Single and paired swaps in a minibinder against a Citrobacter DUF1064 protein

A helical proline, accompanied by a pair of tyrosines on a β-strand, marks the site studied here on the DUF1064 domain-containing protein from Citrobacter. The target sequence may represent one domain of that protein, and the design set against it is a 79-residue minibinder. All structures are computed, so every effect on binding is a prediction and not a measurement.

Target: MLINDFCACVEAWRASKAGQIALLDSAGNGWETWAQSEIWLYCITNPLFVVHREKPAYGAAHLDTRRVDFVVTGKIPFMRPTGISTVEQIFVELKCGAYATPAAIHADITKFSSFYYYSTFSRYVMSITHAGVAYYSV

Starting binder: SELDALLAHLSSLEVAEFGLEATEVAAEVAGPGEKVVVEYEIRTKDGRNITVGVMVPKKNVPEFNRELAERLRKRLAAQ

Modelled complex:
């Protein structure tokens, strides 16, 4: 599953940056924007997927301009019953460090409930702390 | 710990039911201390179904599942 491939990449990145994360946490700095850029760069050579940042994904772009932190598109196609070849695609909102609170994660899960276009398993909130990586599907 | 972080997150959710049959999904991290994804299904009192995936060391999965189940049972019994 694409979410697990992405999650493994994010965990490998988190582990590689443990010292910098600890410094940013101790300084009281938000590091979500930094993590987005770093994760994108870390995953740029990944053979399983492509990561895109800051994409409109909450509805038709002319009606809802809100952006999701990541769109991850699989590189391995599969054949639909219609004969059309397609790739898996997921949408990820990121929360990091001190801002990965239960309330903030719950708010993002609720925000995704208004995203009707991709019905059930394409949407994730991902939390990254010094302790690890978790995701929450809607 | 991974467990403490997950339980802290779940504190804002009103859990009605949870699935204890965690499915280990291979998500290998290169190097020592291989980690896997463990997935849980959670049903909230307002009727949402949430799947939670957590990266845990493979060797810790049995103990993680036991501790999670115990803490969630205690939480449900206390509400």
């Amino acid at each position: 599953m694409l979410i697990n491939d992405f999650c493994a990449c994010v965990e490998a990145w988190r582990a590689s940056k443990a010292g910098q994360i600890a410094l940013l946490d101790s300084a009281g700095n938000g590091w979500e924007t930094w993590a987005q850029s770093e994760i994108w760069l870390y995953c740029i050579t990944n053979p399983l997927f492509v990561v895109h940042r800051e994409k409109p994904a909450y509805g038709a772009a002319h009606l809802d301009t809100r952006r999701v932190d990541f769109v991850v598109t699989g590189k391995i196609p599969f054949m639909r019953p219609t004969g059309i070849s397609t790739v898996e695609q997921i949408f990820v909102e990121l929360k990091c460090g001190a801002y990965a609170t239960p309330a903030a994660i719950h708010a993002d899960i609720t925000k995704f409930s208004s995203f009707y276009y991709y019905s059930t398993f394409s949407r994730y909130v991902m939390s990254i702390t010094h302790a690890g990586v978790a995701y929450y599907s809607v | 710990s991974e467990l403490d972080a997950l339980l802290a997150h779940l504190s804002s959710l009103e859990v009605a039911e949870f699935g204890l049959e965690a499915t280990e999904v291979a998500a290998e991290v290169a190097g020592p201390g291989e980690k896997v994804v463990v997935e849980y299904e959670i049903r909230t009192k307002d009727g949402r179904n949430i799947t939670v995936g957590v990266m845990v060391p493979k060797k810790n999965v049995p103990e993680f599942n036991r501790e999670l189940a115990e803490r969630l049972r205690k939480r449900l019994a206390a509400q």

In the starting model, the binder's second strand pairs with the target strand running from Val133 to Ser137. The binder's helices meet target Pro102, Ile105 and His106, while its first strand lies against target Asn4, Glu11 and Tyr135. Each mutant is made from, and compared with, the best design so far, called the template. Swapped residues always belong to the binder.

The first mutant changes Val52 to Arg in the second strand, where the valine rests against target Tyr136. The swap is predicted to destabilize the complex. No reliable binding arrangement emerges, possibly because a long, charged side chain fits poorly where a compact hydrophobic one sat.

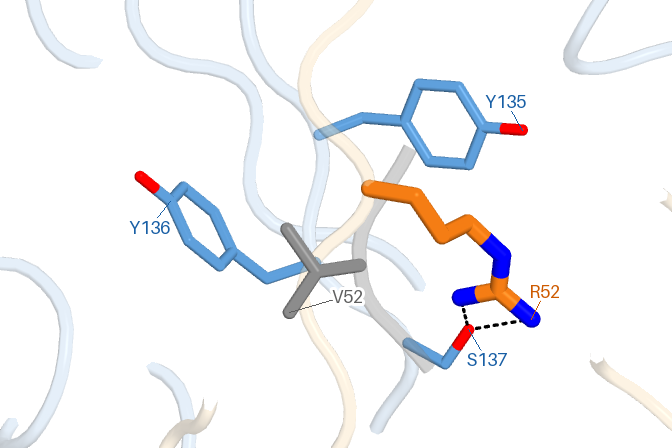
Val52 to Arg near target Tyr135, Tyr136 and Ser137, with the old side chain in gray, the new one in orange and target residues in blue. Each close-up shows one of several predicted models, with close polar atoms joined by dashes; the text follows the consensus of the predictions, so the two can differ.

Gly53 to Asp alters the adjacent residue, which shares backbone hydrogen bonding with target Tyr135. Predicted affinity is lower, and the binder cannot be placed with confidence. Glycine has no side chain to accommodate, so aspartate may crowd the paired strands or bury a charge.

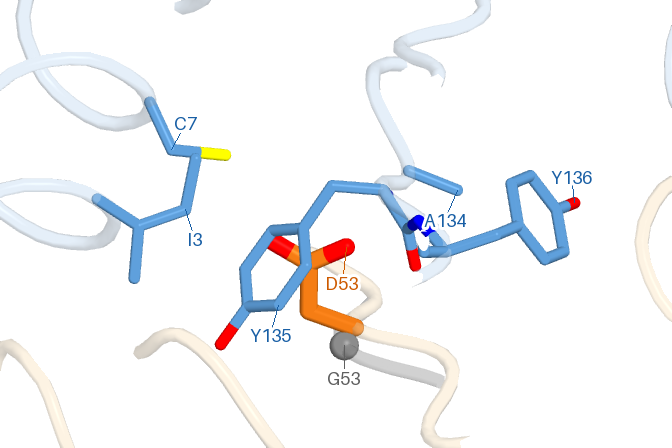
Gly53 to Asp, overlaid on the template's pose, near target Cys7, Ala134, Tyr135 and Tyr136.

Val29 to Ile adds one carbon to a second-helix residue that has no persistent contact with the target. This mutant is predicted to bind more weakly. Its position on the target becomes uncertain, a result the contacts do not explain.

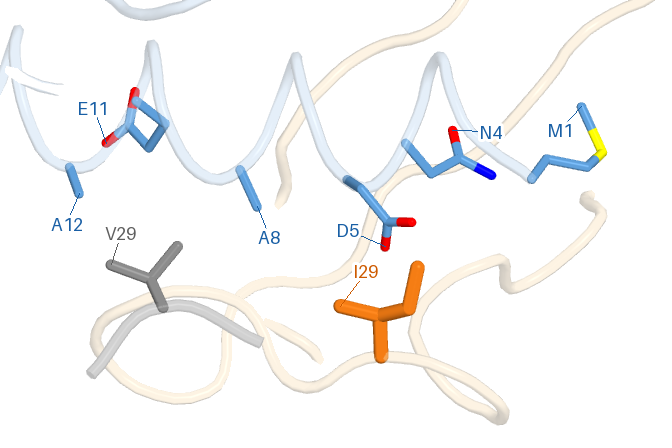
Val29 to Ile, overlaid on the template's pose, near target Asn4, Ala8, Glu11 and Ala12.

Gly53 to Tyr returns to the glycine that pairs with target Tyr135. The swap is predicted to be damaging and yields no dependable pose. Since an acidic and an aromatic replacement both fare poorly, lack of room is a likelier shared cause than charge.

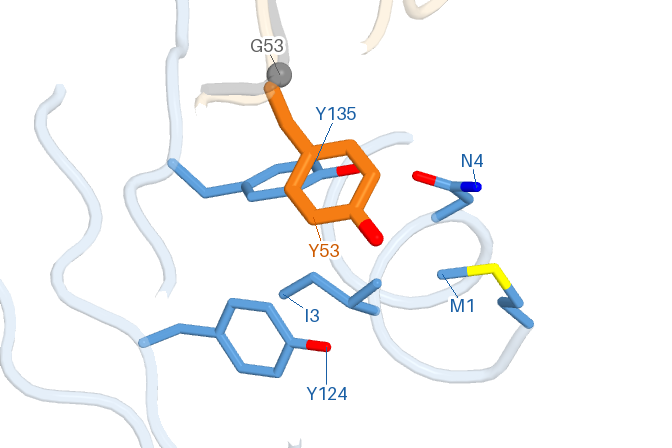
Gly53 to Tyr, overlaid on the template's pose, near target Ile3, Asn4, Tyr124 and Tyr135.

Val54 to Ile enlarges a second-strand residue that only grazes target Val133 and Ala134. The change is predicted to be tolerated, with no clear gain. Isoleucine makes the same marginal contacts and keeps the branched shape that suits a strand. The starting design remains the template.

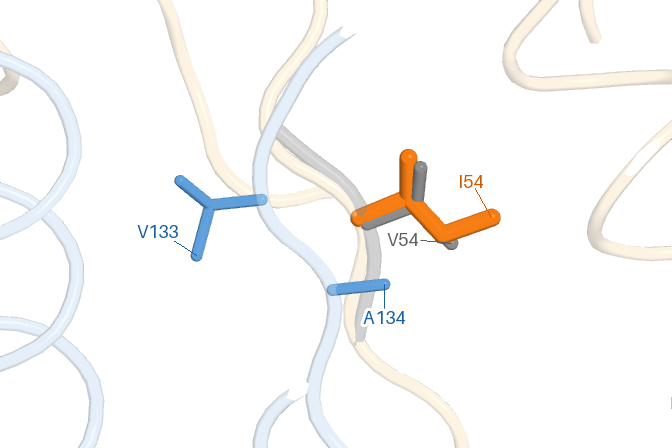
Val54 to Ile beside target Val133 and Ala134.

The next mutant combines Val25 to Tyr with Glu39 to Val. Val25, in the second helix, lies against target Asn4, and Glu39, in the first strand, hydrogen-bonds to target Tyr135. Together the swaps are predicted to stabilize the complex, and both enter the template. Tyr25 makes no lasting target contact, Val39 just brushes Tyr135, and binder Pro32 now meets target Ala12. Removing a charge from the edge of the interface may help, but this mutant cannot separate the two swaps.

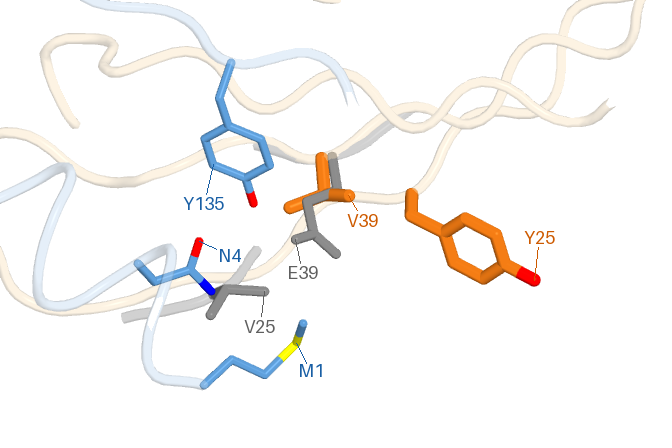
Glu39 to Val and Val25 to Tyr near target Met1, Asn4 and Tyr135.

Lys35 to Glu reverses a charge in the first strand. The lysine lies along target Glu11 and forms a salt bridge with it, although the like-charged target Arg14 is close. Predicted affinity is far lower, and no well-defined complex is obtained. Glutamate probably turns attraction to Glu11 into repulsion, for which the nearby arginine appears not to compensate.

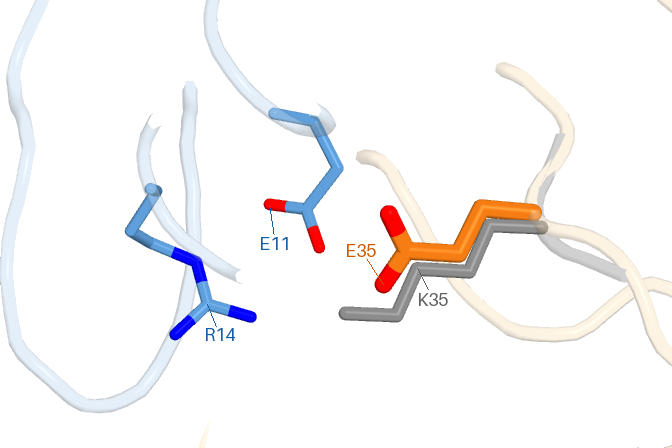
Lys35 to Glu, overlaid on the template's pose, near target Glu11 and Arg14.

Pro32 to Thr replaces a loop residue that touches target Glu11 and Ala12. Predicted affinity is essentially unchanged, and the template stays as it is. Threonine keeps no regular contact with the target, which suggests that this loop contributes little.

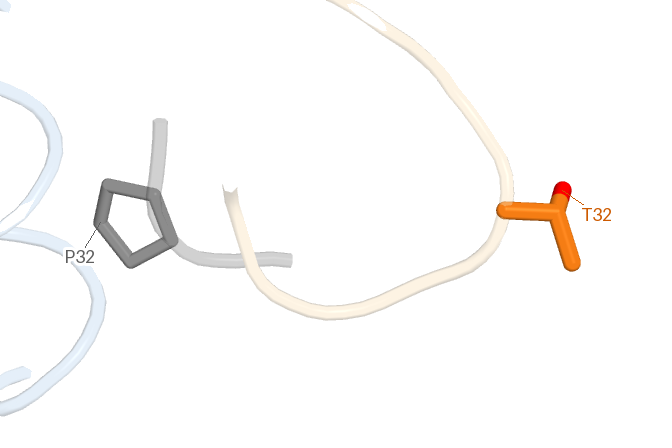
Pro32 to Thr, with the template overlaid on the mutant's pose and no target residue near enough to be drawn.

His9 to Asn shortens a first-helix side chain that sits against target Thr101, Pro102, Ile105 and Tyr136. The mutant is predicted to bind more tightly and becomes the template. Asn9 touches Tyr136 and hydrogen-bonds to it. Binder Ser12 also gains a backbone-mediated hydrogen bond with target His106, and binder Leu13 reaches target Ile109. The smaller polar residue may let the helices settle more closely on the target.

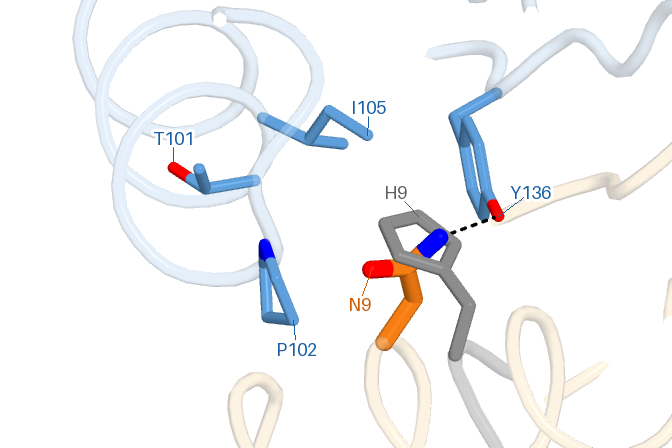
His9 to Asn, with the template overlaid on the mutant's pose, near target Thr101, Pro102, Ile105 and Tyr136.

Val39 to Glu restores the original residue where valine lightly touches target Asn4 and Tyr135. This is predicted to destabilize the complex severely, so valine stays. The hydrogen bond to Tyr135 returns, but the binder shifts on the target. That bond may not repay the cost of partly removing a carboxylate from water. The reversal supports a role for Val39 in the earlier paired gain, while leaving the contribution of Tyr25 unknown.

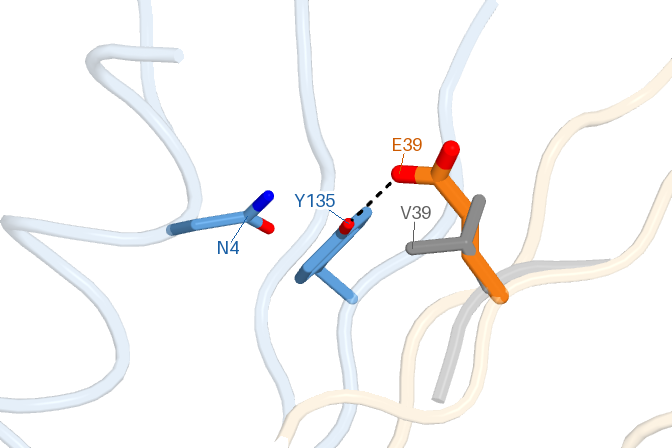
Val39 to Glu beside target Asn4 and Tyr135.

Ala8 to Trp and Ala30 to Met are introduced together. Ala8, in the first helix, makes slight contact with target Pro102, and Ala30, in a loop, has no consistent partner. The pair is predicted to be tolerated without benefit and is not retained. Trp8 lies on target Thr101 and Pro102, Met30 meets target Ala12, and binder Tyr25 reaches target Asn4. Meanwhile, binder Glu2 leaves target Ala131, and the recently gained Ser12 and Leu13 contacts disappear. Gains and losses plausibly cancel.

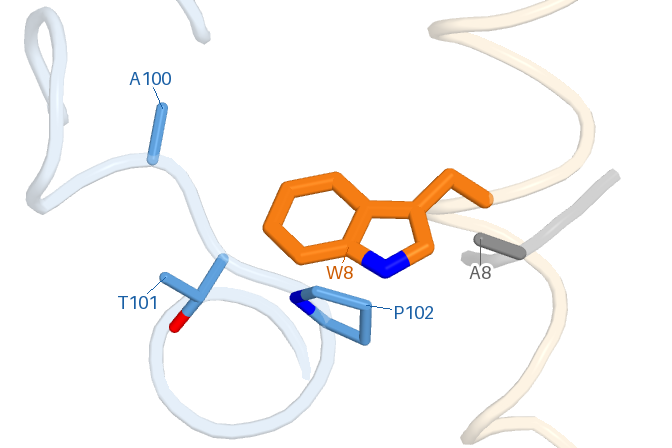
Ala8 to Trp near target Ala100, Thr101 and Pro102.

Leu13 to Lys puts a charge in the second helix, where leucine contacts target His106 and Ile109. The swap is predicted to be strongly advantageous and is carried forward. The binder moves, with Lys13 lying against target Ala103 and His106. Binder Ala16 now meets target Pro102 and Ile105, and binder Glu17 also meets Pro102, while Asn9 loses Tyr136 and Glu2 loses Ala131. Lysine can pack through its carbon chain while leaving its charge in water, but it forms no salt bridge here. The gain probably comes from the reseating of the second helix.

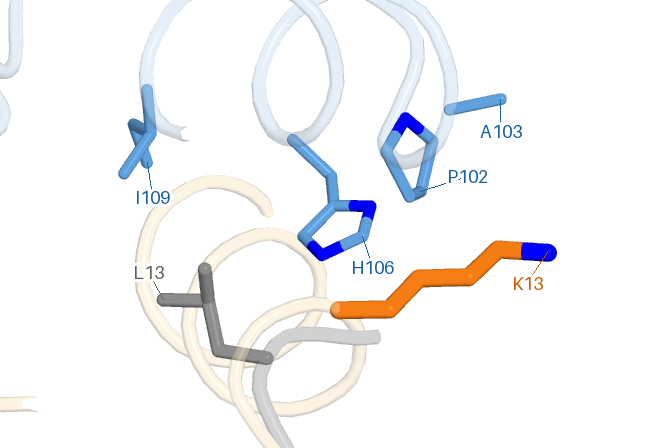
Leu13 to Lys near target Pro102, Ala103, His106 and Ile109.

Val15 to Ser makes a second-helix residue smaller and polar; the valine has only a glancing contact with target Tyr136. The mutant is predicted to bind much more weakly. Serine has no stable target contact, the pose moves, Lys13 loses target Ala103 and His106, and Ala16 loses target Pro102. So slight a direct contact hardly accounts for this, and valine may instead help hold the helix in place.

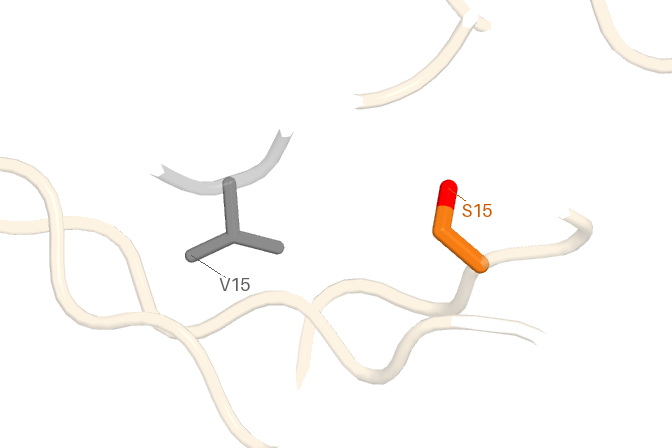
Val15 to Ser, with the template overlaid on the mutant's pose and no target residue near enough to be drawn.

Leu20 to Gln acts further along that helix. Leucine nestles against target Thr101, Pro102 and Ile105, and its backbone hydrogen-bonds to target Tyr136. Predicted affinity stays about level, and leucine is kept. Gln20 retains only Pro102, and binder Lys13 loses target Ala103. The remaining interface seems able to absorb these losses.

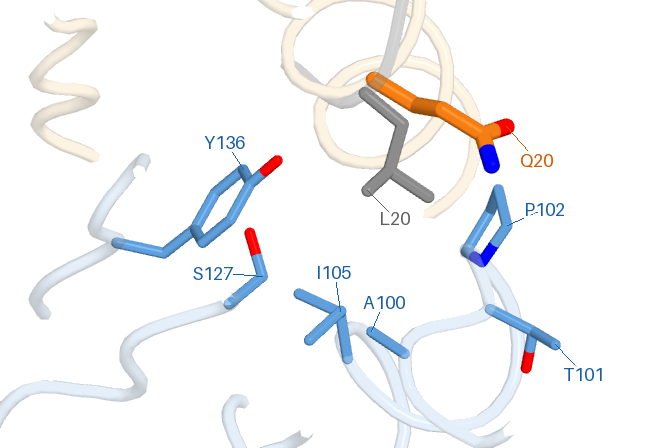
Leu20 to Gln near target Thr101, Pro102, Ile105 and Tyr136.

Leu20 to Glu places a charge at the same position, again replacing the residue that touches target Thr101, Pro102, Ile105 and Tyr136. The swap is predicted to be tolerated, leaving the template unchanged. Like glutamine, glutamate contacts only Pro102. Both may rest their carbon chains on the proline and turn their polar ends toward water.

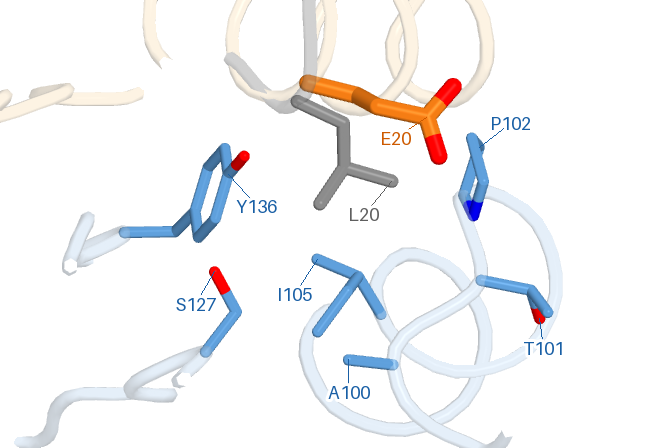
Leu20 to Glu near target Thr101, Pro102, Ile105 and Tyr136.

Glu17 to Val replaces another second-helix residue lying on target Pro102. This is predicted to be highly damaging. The binder adopts a different pose, in which Val17 has no sustained target contact. Valine is shorter and less suited to a helix, and either property could disturb the fit around the proline.

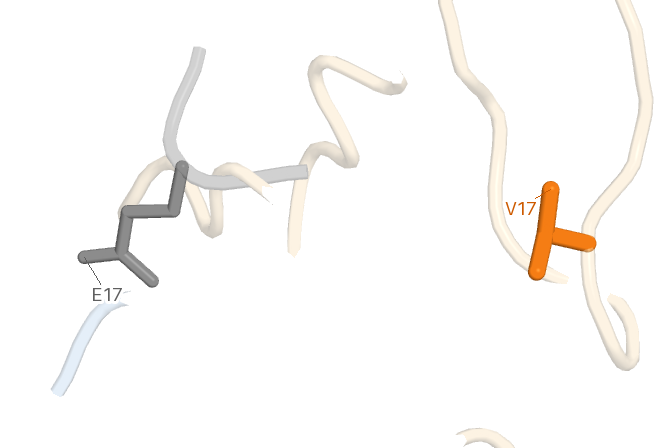
Glu17 to Val, with the template overlaid on the mutant's pose and no target residue near enough to be drawn.

The best design overall carries His9 to Asn, Leu13 to Lys, Val25 to Tyr and Glu39 to Val. It is predicted to bind far more tightly than the starting design, and its interface is modeled with confidence.

Final binder: SELDALLANLSSKEVAEFGLEATEYAAEVAGPGEKVVVVYEIRTKDGRNITVGVMVPKKNVPEFNRELAERLRKRLAAQ

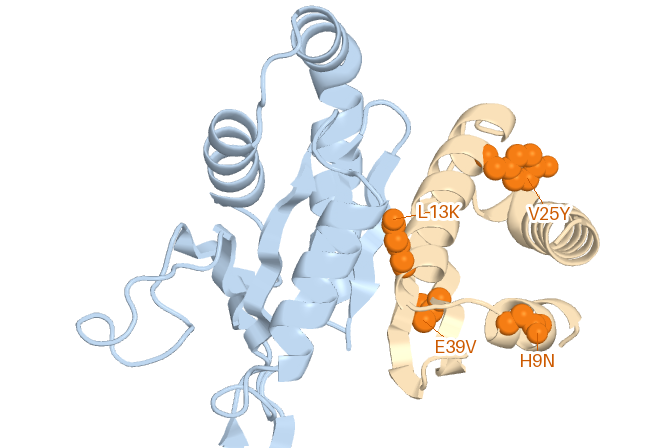
The final complex, with the target in pale blue, the binder in pale orange and side chains that differ from the start as orange spheres.

For this target, the predictions favor a binder strand that pairs through positions 51, 53 and 55 with target Ser137, Tyr135 and Val133. Glycine is preferred at binder position 53, and a compact hydrophobic residue at 52 against target Tyr136. Binder Met55 and Val37 cover the target helix around Cys7, and a positive charge at 35 complements target Glu11. On the other side, the models favor a helix seated over target Pro102, Ile105 and His106, with Lys13, Ala16 and Glu17 facing the target and Val15 likely supporting them. Asparagine is favored over histidine at binder position 9, although its target contact does not survive in the final pose.

Binder position 20 accepts leucine, glutamine or glutamate, and the swaps tried at 32 and 54 make little predicted difference. The predictions argue against aspartate or tyrosine at 53, arginine at 52, glutamate at 35 or 39, serine at 15, valine at 17 and isoleucine at 29. An extra hydrogen bond or a bulkier side chain does not by itself raise predicted affinity, and each is best judged by how the whole binder then sits on the target.